Client: My target is a lachrymatory-factor synthase-like protein from Cryptomeria japonica: MDDQKKWHGCVKKSTKSSAHSIWKLSADFINVQKYAAHLIACEHVEGEINAVRCVRLCRGPELWAKEKLVAIDPLNYSYTYQVIDCNFGIEGYTATFNVHNPGDGDGEGNIEWRFEVDANKSCAEEELVMLISSKLEQMIHGLDEIATIHEP

The starting minibinder is: SVEKLFSDFLKYIEKNIDKLSNKELISLFSDFLNKIFKDSSIKVREEFFSAYDKHKDLFRKNKILAWQFML

Here is the predicted structure of the unmutated complex.
């Protein structure tokens, strides 16, 4: 009953890389470890690679999560995913990633990364929202670092 | 080295774990990781995991710390 309450967060960041370059990396759903430095590995475990219903298994040193791609909109550079299983007691996590150009063409990108998660008895709302937000910010930095360096 | 910086940080956390609130732990880790990843997240990944391995017991004792390694 108490676990059905949802906590929400949103991270917004500008990138030096274009929205297209960011999207090209982020849409490669099963290869998130390329820009998420805290992950040892990411493996495709179910569904058609990088399509709706694709499941990726993300592994850190001891923690893991299976994440399902539930929606993808390549025209608007957006996708939505859910944690469907994990070993660290988080429930009901859904996130939507989006990157926009501030104008037409290959200008800098603007990432918006929204999430919701079930209320958790192990912490206060602010604590979990702050923790998840900081991880998403770190992943945005990784995206921009890789997209800038590897796209001359 | 990044491994030494991380290990020194984790020793500080371990010494003070009983005195730090969850918000302080999250803030300290966020600030530290943002500093370390500023230059390159790829180059420091192995050193990051090496320091983690040396301090596993710390992460197993505290759920907020363990969550620092969720996705």
């Amino acid at each position: 009953m108490d676990d059905q309450k949802k906590w929400h967060g949103c991270v917004k960041k500008s990138t030096k890389s274009s929205a297209h370059s960011i999207w090209k990396l982020s849409a490669d759903f099963i290869n998130v470890q390329k820009y998420a430095a805290h992950l040892i590995a990411c493996e495709h475990v179910e569904g058609e690679i990088n399509a709706v219903r694709c499941v990726r298994l993300c592994r850190g040193p001891e923690l893991w999560a299976k994440e399902k791609l539930v929606a993808i909109d390549p025209l608007n550079y957006s996708y939505t995913y859910q944690v469907i299983d994990c070993n660290f007691g988080i429930e009901g996590y859904t996130a939507t990633f989006n990157v926009h150009n501030p104008g037409d063409g290959d200008g800098e990108g603007n990432i918006e990364w929204r999430f919701e998660v079930d209320a958790n008895k192990s912490c206060a709302e602010e604590e979990l929202v702050m923790l998840i937000s900081s991880k998403l910010e770190q992943m945005i930095h990784g995206l921009d670092e890789i997209a800038t360096i590897h796209e001359p | 080295s990044v491994e030494k910086l991380f290990s020194d940080f984790l020793k500080y956390i371990e010494k003070n774990i009983d005195k730090l609130s969850n918000k302080e732990l999250i803030s300290l880790f966020s600030d530290f990781l943002n500093k370390i990843f500023k230059d390159s997240s790829i180059k420091v990944r192995e050193e990051f995991f090496s320091a983690y391995d040396k301090h596993k017991d710390l992460f197993r004792k505290n759920k907020i710390l363990a969550w620092q390694f969720m996705l």

How does it sit?

Consultant: The binder's second helix lies along the target helix bearing E127, M130 and L131. Its third crosses the target's loops around H38 and P61, and its fourth helix and tail reach a hydrophobic patch around target F88. All structures and binding changes here come from computer prediction, not from the lab. Each variant is compared with the template, meaning the best design so far.

Client: Binder N34 grazes target Q138, while R45 rests on target A37 and hydrogen-bonds to the Q33 backbone. What's the binding outcome of N34→S with R45→K?

Consultant: A predicted reduction. K45 adds bonds to the target backbone at A36 and L39, but S34 has no steady partner, and the binder's bonds to target H141 and E145 disappear. Either substitution could be responsible.

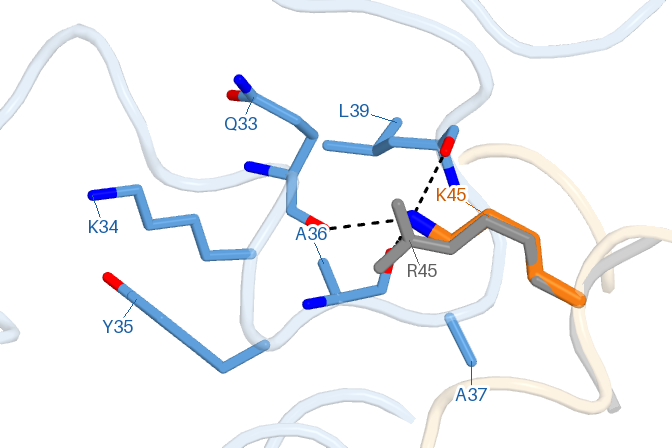
R45→K beside target Q33, A36, A37 and L39, with the old side chain gray, the new one orange and target residues blue. Dashes in these pictures mark polar contacts in a single prediction; the text counts only contacts that most of the models share.

Client: Binder S27 and A66 skim target M130 and L63, respectively, and Q68 bonds through its backbone to target K135. Are S27→K, A66→Q and Q68→L tolerated together without loss of affinity?

Consultant: No, predicted affinity falls. L68 keeps the bond and adds hydrophobic contact with target L131, while K27 and Q66 find no firm partners. The contacts don't explain the loss.

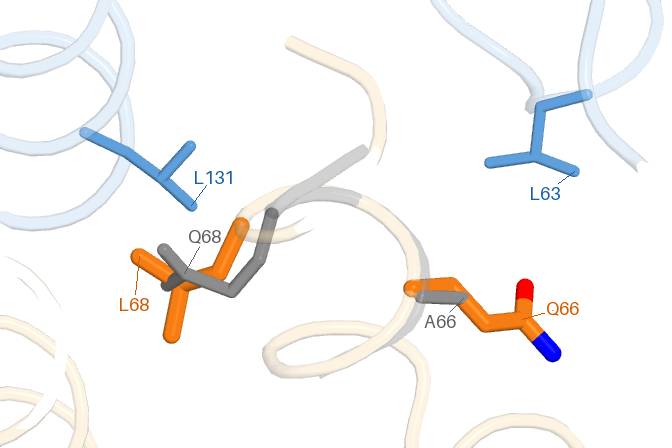
Q68→L and A66→Q near target L131 and L63.

Client: Binder K63 lies against target S122 and hydrogen-bonds to it. If K63→N were made, would binding suffer?

Consultant: Yes, modelled binding would suffer. N63 makes no lasting contact, probably because asparagine is too short to span the gap that lysine bridges.

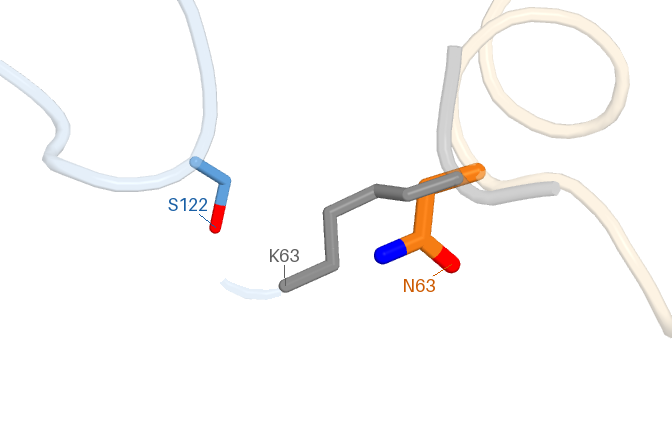
K63→N near target S122.

Client: Binder F37 touches target A37 and makes a backbone bond to H141. Could F37→W, with S27→Y near target M130 and R45→H at the Q33 backbone contact, give a tighter hold?

Consultant: No, the predicted hold is looser. W37 reaches target Q138, but Y27 adds little, H45 trades target Q33 for L39, and the bonds to target E145 vanish. The extra aromatic surface apparently doesn't compensate.

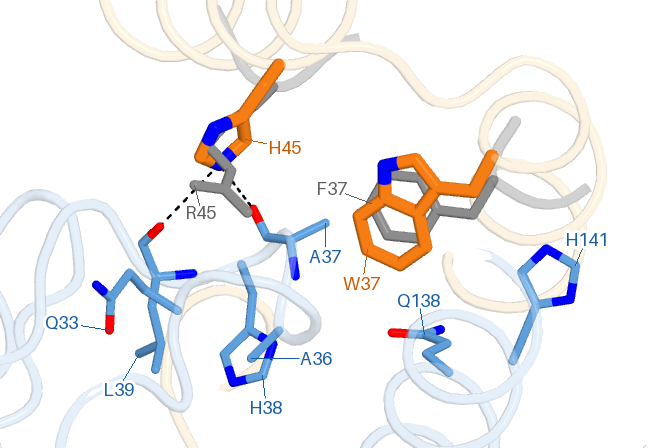
F37→W and R45→H among target Q33, A37, L39, Q138 and H141.

Client: Binder R45 and Q68 bond to target Q33 and K135, respectively. Does pairing R45→K with Q68→L leave binding unchanged?

Consultant: No, computed binding goes down. K45 again gains backbone partners and L68 meets target L131, but the K135 bond goes, as does binder M70's bond to target H38. Disturbance of the tail may contribute.

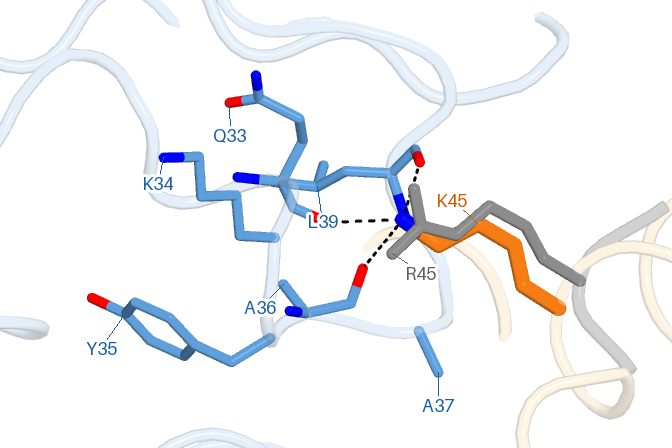
R45→K beside target Q33, A36, A37 and L39.

Client: Binder K23 lies against target M130 and forms a salt bridge with E126. What's the outcome of K23→L?

Consultant: A reduction in predicted binding. L23 sits against target E126 and E127 but cannot pair with their negative charges, so the lost salt bridge is the likely cost.

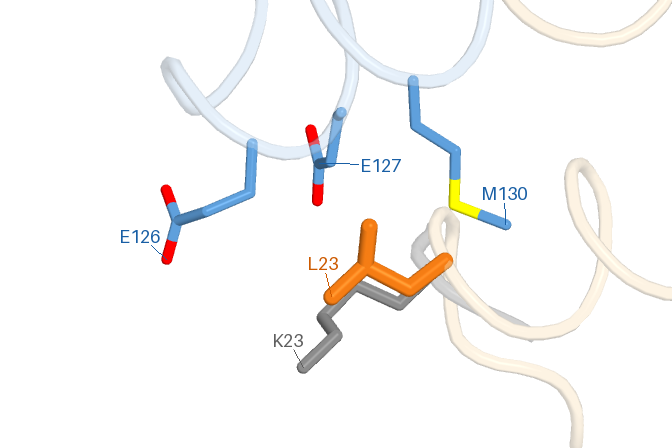
K23→L beside target E126, E127 and M130.

Client: Binder W67 nestles among target F88, I90, C123, L128 and L131, and hydrogen-bonds to the F88 backbone. Is W67→L tolerated?

Consultant: No, predicted affinity drops sharply. L67 retains only target F88 and L131. Leucine is hydrophobic too, but it probably underfills the pocket, and its side chain cannot donate a hydrogen bond.

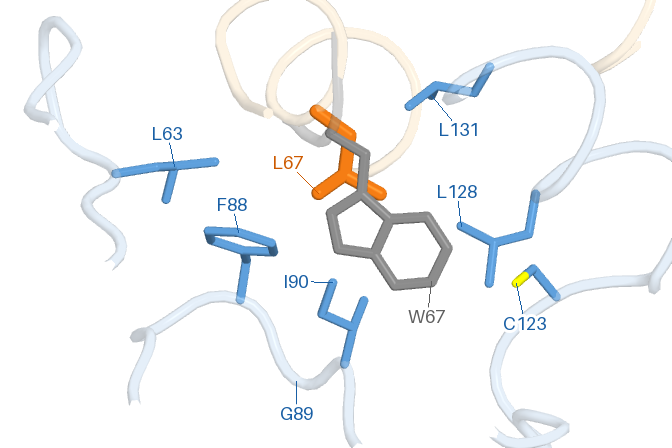
W67→L among target F88, I90, C123, L128 and L131.

Client: If W67→R were made in that pocket, with K23→I at the target E126 salt bridge and F37→Y against target A37, would binding suffer?

Consultant: Yes, it is expected to. Y37 reaches target Q138, but I23 has no salt bridge. R67 preserves the bond to target F88 while losing most of the pocket contacts, which suggests that the bond alone cannot replace tryptophan's ring. The other substitutions cloud that reading.

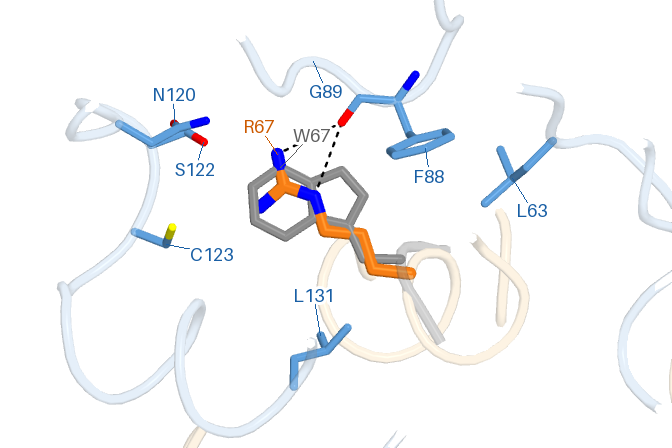
W67→R near target F88, C123 and L131.

Client: Binder S41, in the loop between the second and third helices, bonds to target E145 through both side chain and backbone. Could S41→G tighten the hold?

Consultant: Yes, the predicted hold is tighter, and this becomes the template. G41 only brushes target E145, but the backbone of binder I42 now bonds to it. Glycine's flexibility may let the loop settle more comfortably, even though backbone bonds to target H141 and H38 are lost.

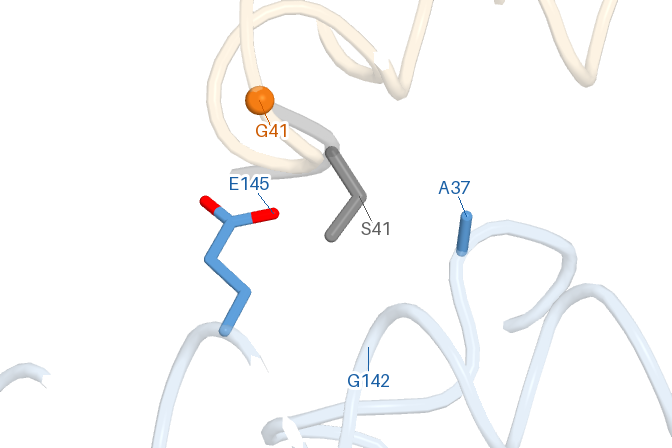
S41→G near target A37, G142 and E145.

Client: Binder R45 now bonds to the target's Q33 and A36 backbone, F49 contacts target H38, L39, I40 and P61, and W67 fills its pocket. Do R45→Y, F49→L and W67→T leave binding unchanged?

Consultant: No, predicted binding falls steeply, and the binder can't be placed reliably. Changing several anchors at once is the plausible cause, but there are no trustworthy new contacts to interpret.

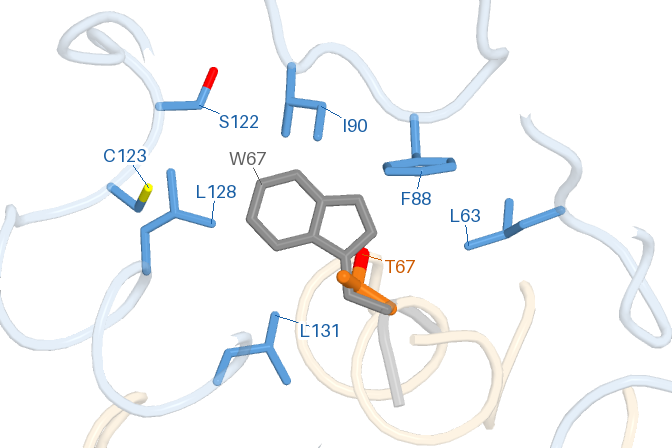
W67→T with target F88, I90, C123, L128 and L131.

Client: Binder Y52 lies against target P61 and E62 and hydrogen-bonds to E62. What's the outcome of Y52→W with F49→L, on the target's H38 to P61 surface?

Consultant: A large predicted reduction. L49 loses target H38 and L39, and W52 keeps the packing but not the hydrogen bond. The smaller side chain at 49 and the missing hydroxyl at 52 could both matter.

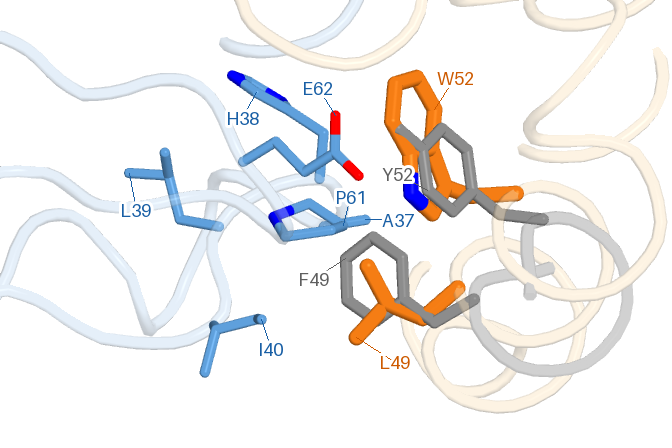
F49→L and Y52→W near target H38, L39, I40, P61 and E62.

Client: In the tail, binder M70 now touches target L63, W64, A65 and F88. Is M70→I tolerated alongside F37→Y and R45→K, both beside target A37?

Consultant: Yes, and predicted affinity even improves, so all three enter the template. I70 trades target A65 for R59, K45 adds a bond to the target's L39 backbone, and Y37 stays on target A37. Branched isoleucine may seat the tail better, but none is tested alone, and the other two also appear in weaker variants.

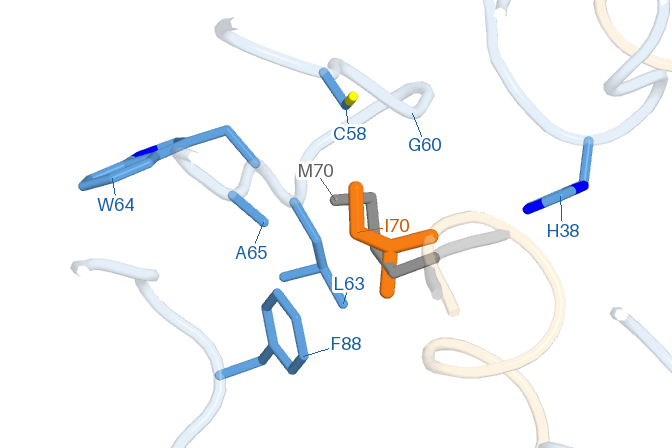
M70→I among target L63, W64, A65 and F88.

Client: Binder K38 grazes target H141, R60 forms a salt bridge with target E62, and W67 occupies the F88 pocket. If K38→H, R60→N and W67→F were made, would binding suffer?

Consultant: Yes, in the prediction. The new histidine settles against target H141, but neither N60 nor F67 keeps steady contact. Losing both the charge pair and the pocket anchor probably outweighs that gain.

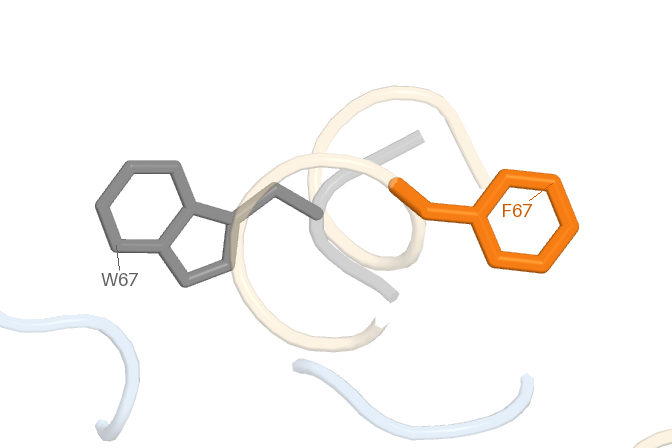
W67→F, with the old binder laid onto the new pose and no target residue close enough to draw.

Client: The binder's last residue, L71, touches target F88 and L131. Could L71→F, with K38→E at the edge of target H141, give a tighter hold?

Consultant: No, the modelled hold stays similar, and the template stands. E38 remains peripheral, while F71 extends to target I90, Y93, L128, I132 and K135 and makes a backbone bond to target H38. The ring seems to fit, but more contact need not mean better binding.

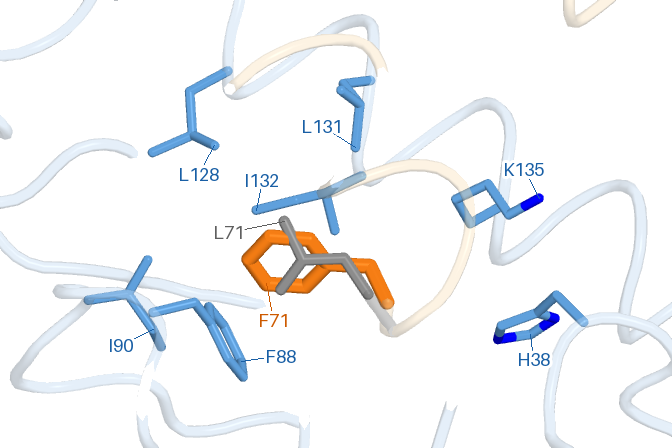
L71→F among target H38, F88, I90, L128, L131, I132 and K135.

Client: On this template, binder W67 still fills the pocket and bonds to target F88. Does W67→L alone leave binding unchanged?

Consultant: No, predicted binding goes down. L67 again loses the bond and the contacts with target I90, C123 and L128. The accumulated substitutions apparently don't remove the need for the larger ring.

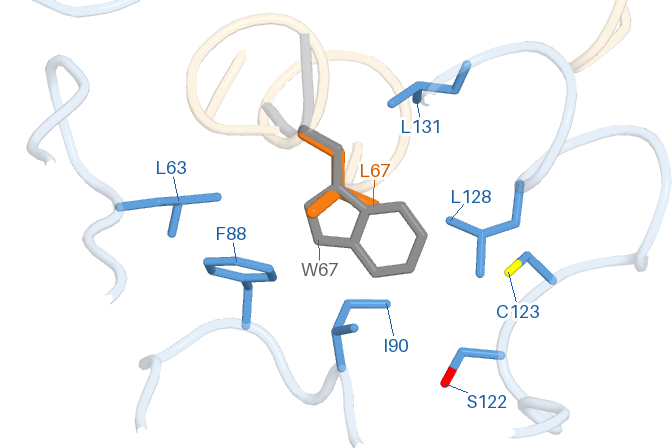
W67→L among target F88, I90, C123, L128 and L131.

Client: Binder N34 lightly touches target Q138, K56 skims target E62, and I64 skims target C123 and L131. What's the outcome of N34→D, K56→H and I64→M?

Consultant: No meaningful predicted shift, so none is kept. D34 and H56 stay marginal. M64 settles against target L131, while binder Y52 loses its bond to target E62. These edge positions may be permissive, or their effects may cancel.

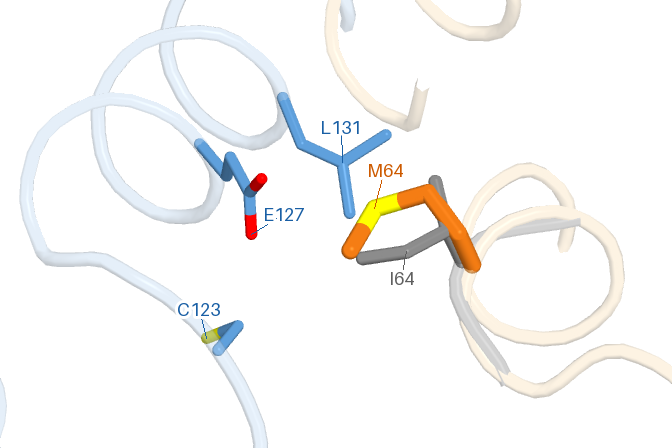
I64→M near target C123, E127 and L131.

Client: Binder F49 spans target H38, L39, I40 and P61, and L71 sits on target F88 and L131. Are F49→L and L71→V tolerated together?

Consultant: No, computed affinity is lost. L49 again gives up target H38 and L39, and V71 leaves target L131 for L39, C58, W64 and A65. Smaller side chains may cover these surfaces less well, though their effects can't be separated.

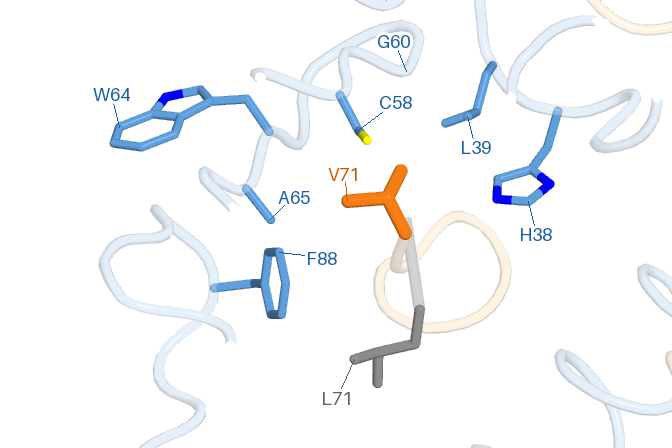
L71→V among target L39, C58, W64, A65 and F88.

Client: Binder K38 and A66 make only glancing contact with target H141 and L63, respectively. If K38→E and A66→Q were made, would binding suffer?

Consultant: No, predicted binding would actually improve, and both are kept. E38 rests against target H141 and Q66 hydrogen-bonds to target E62, although binder W67 loses its bond to F88. Glutamine's reach and amide plausibly help, but neither substitution is isolated, and each appears earlier without a gain.

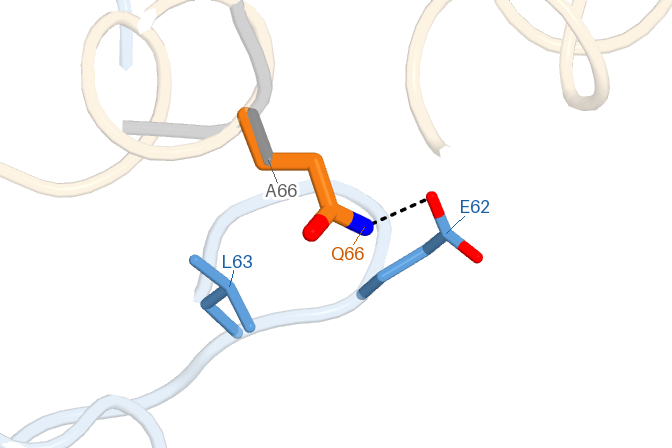
A66→Q beside target E62 and L63.

Client: Which design is best overall?

Consultant: That last variant, carrying F37→Y, K38→E, S41→G, R45→K, A66→Q and M70→I. It has a confidently modelled interface and is predicted to bind far better than the start: SVEKLFSDFLKYIEKNIDKLSNKELISLFSDFLNKIYEDSGIKVKEEFFSAYDKHKDLFRKNKILQWQFIL

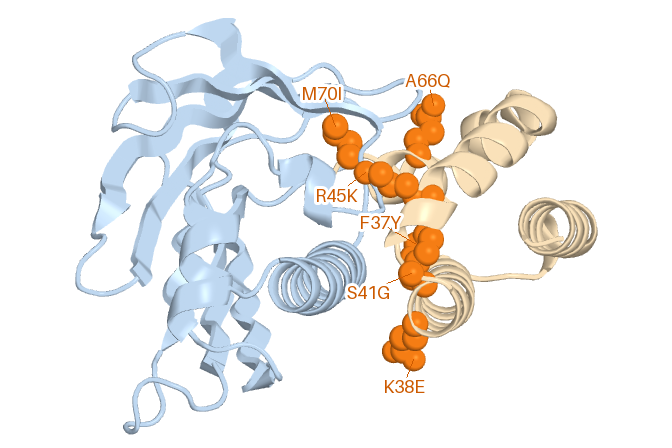
The final complex, with the target pale blue, the binder pale orange and side chains that differ from the start as orange spheres.

Client: So what does this target want from a binder?

Consultant: The predictions favor tryptophan at binder position 67, filling the target's F88 pocket, with hydrophobic residues at 70 and 71 alongside. They favor lysines at 23 and 63, reaching target E126 and S122, and glycine at 41 in the loop beside target E145.

From combined substitutions, and so less certainly, they favor phenylalanine at 49 across target H38 and P61, and hydrogen-bond donors around target E62, supplied by binder Y52, R60 and Q66. Binder Y37, E38 and K45 suit the region around target A37 and H141, though their individual value is unresolved.

They argue against shrinking the aromatic anchors, replacing the charge at 23 with a hydrophobic side chain, shortening 63, or assuming that extra contacts alone will strengthen binding.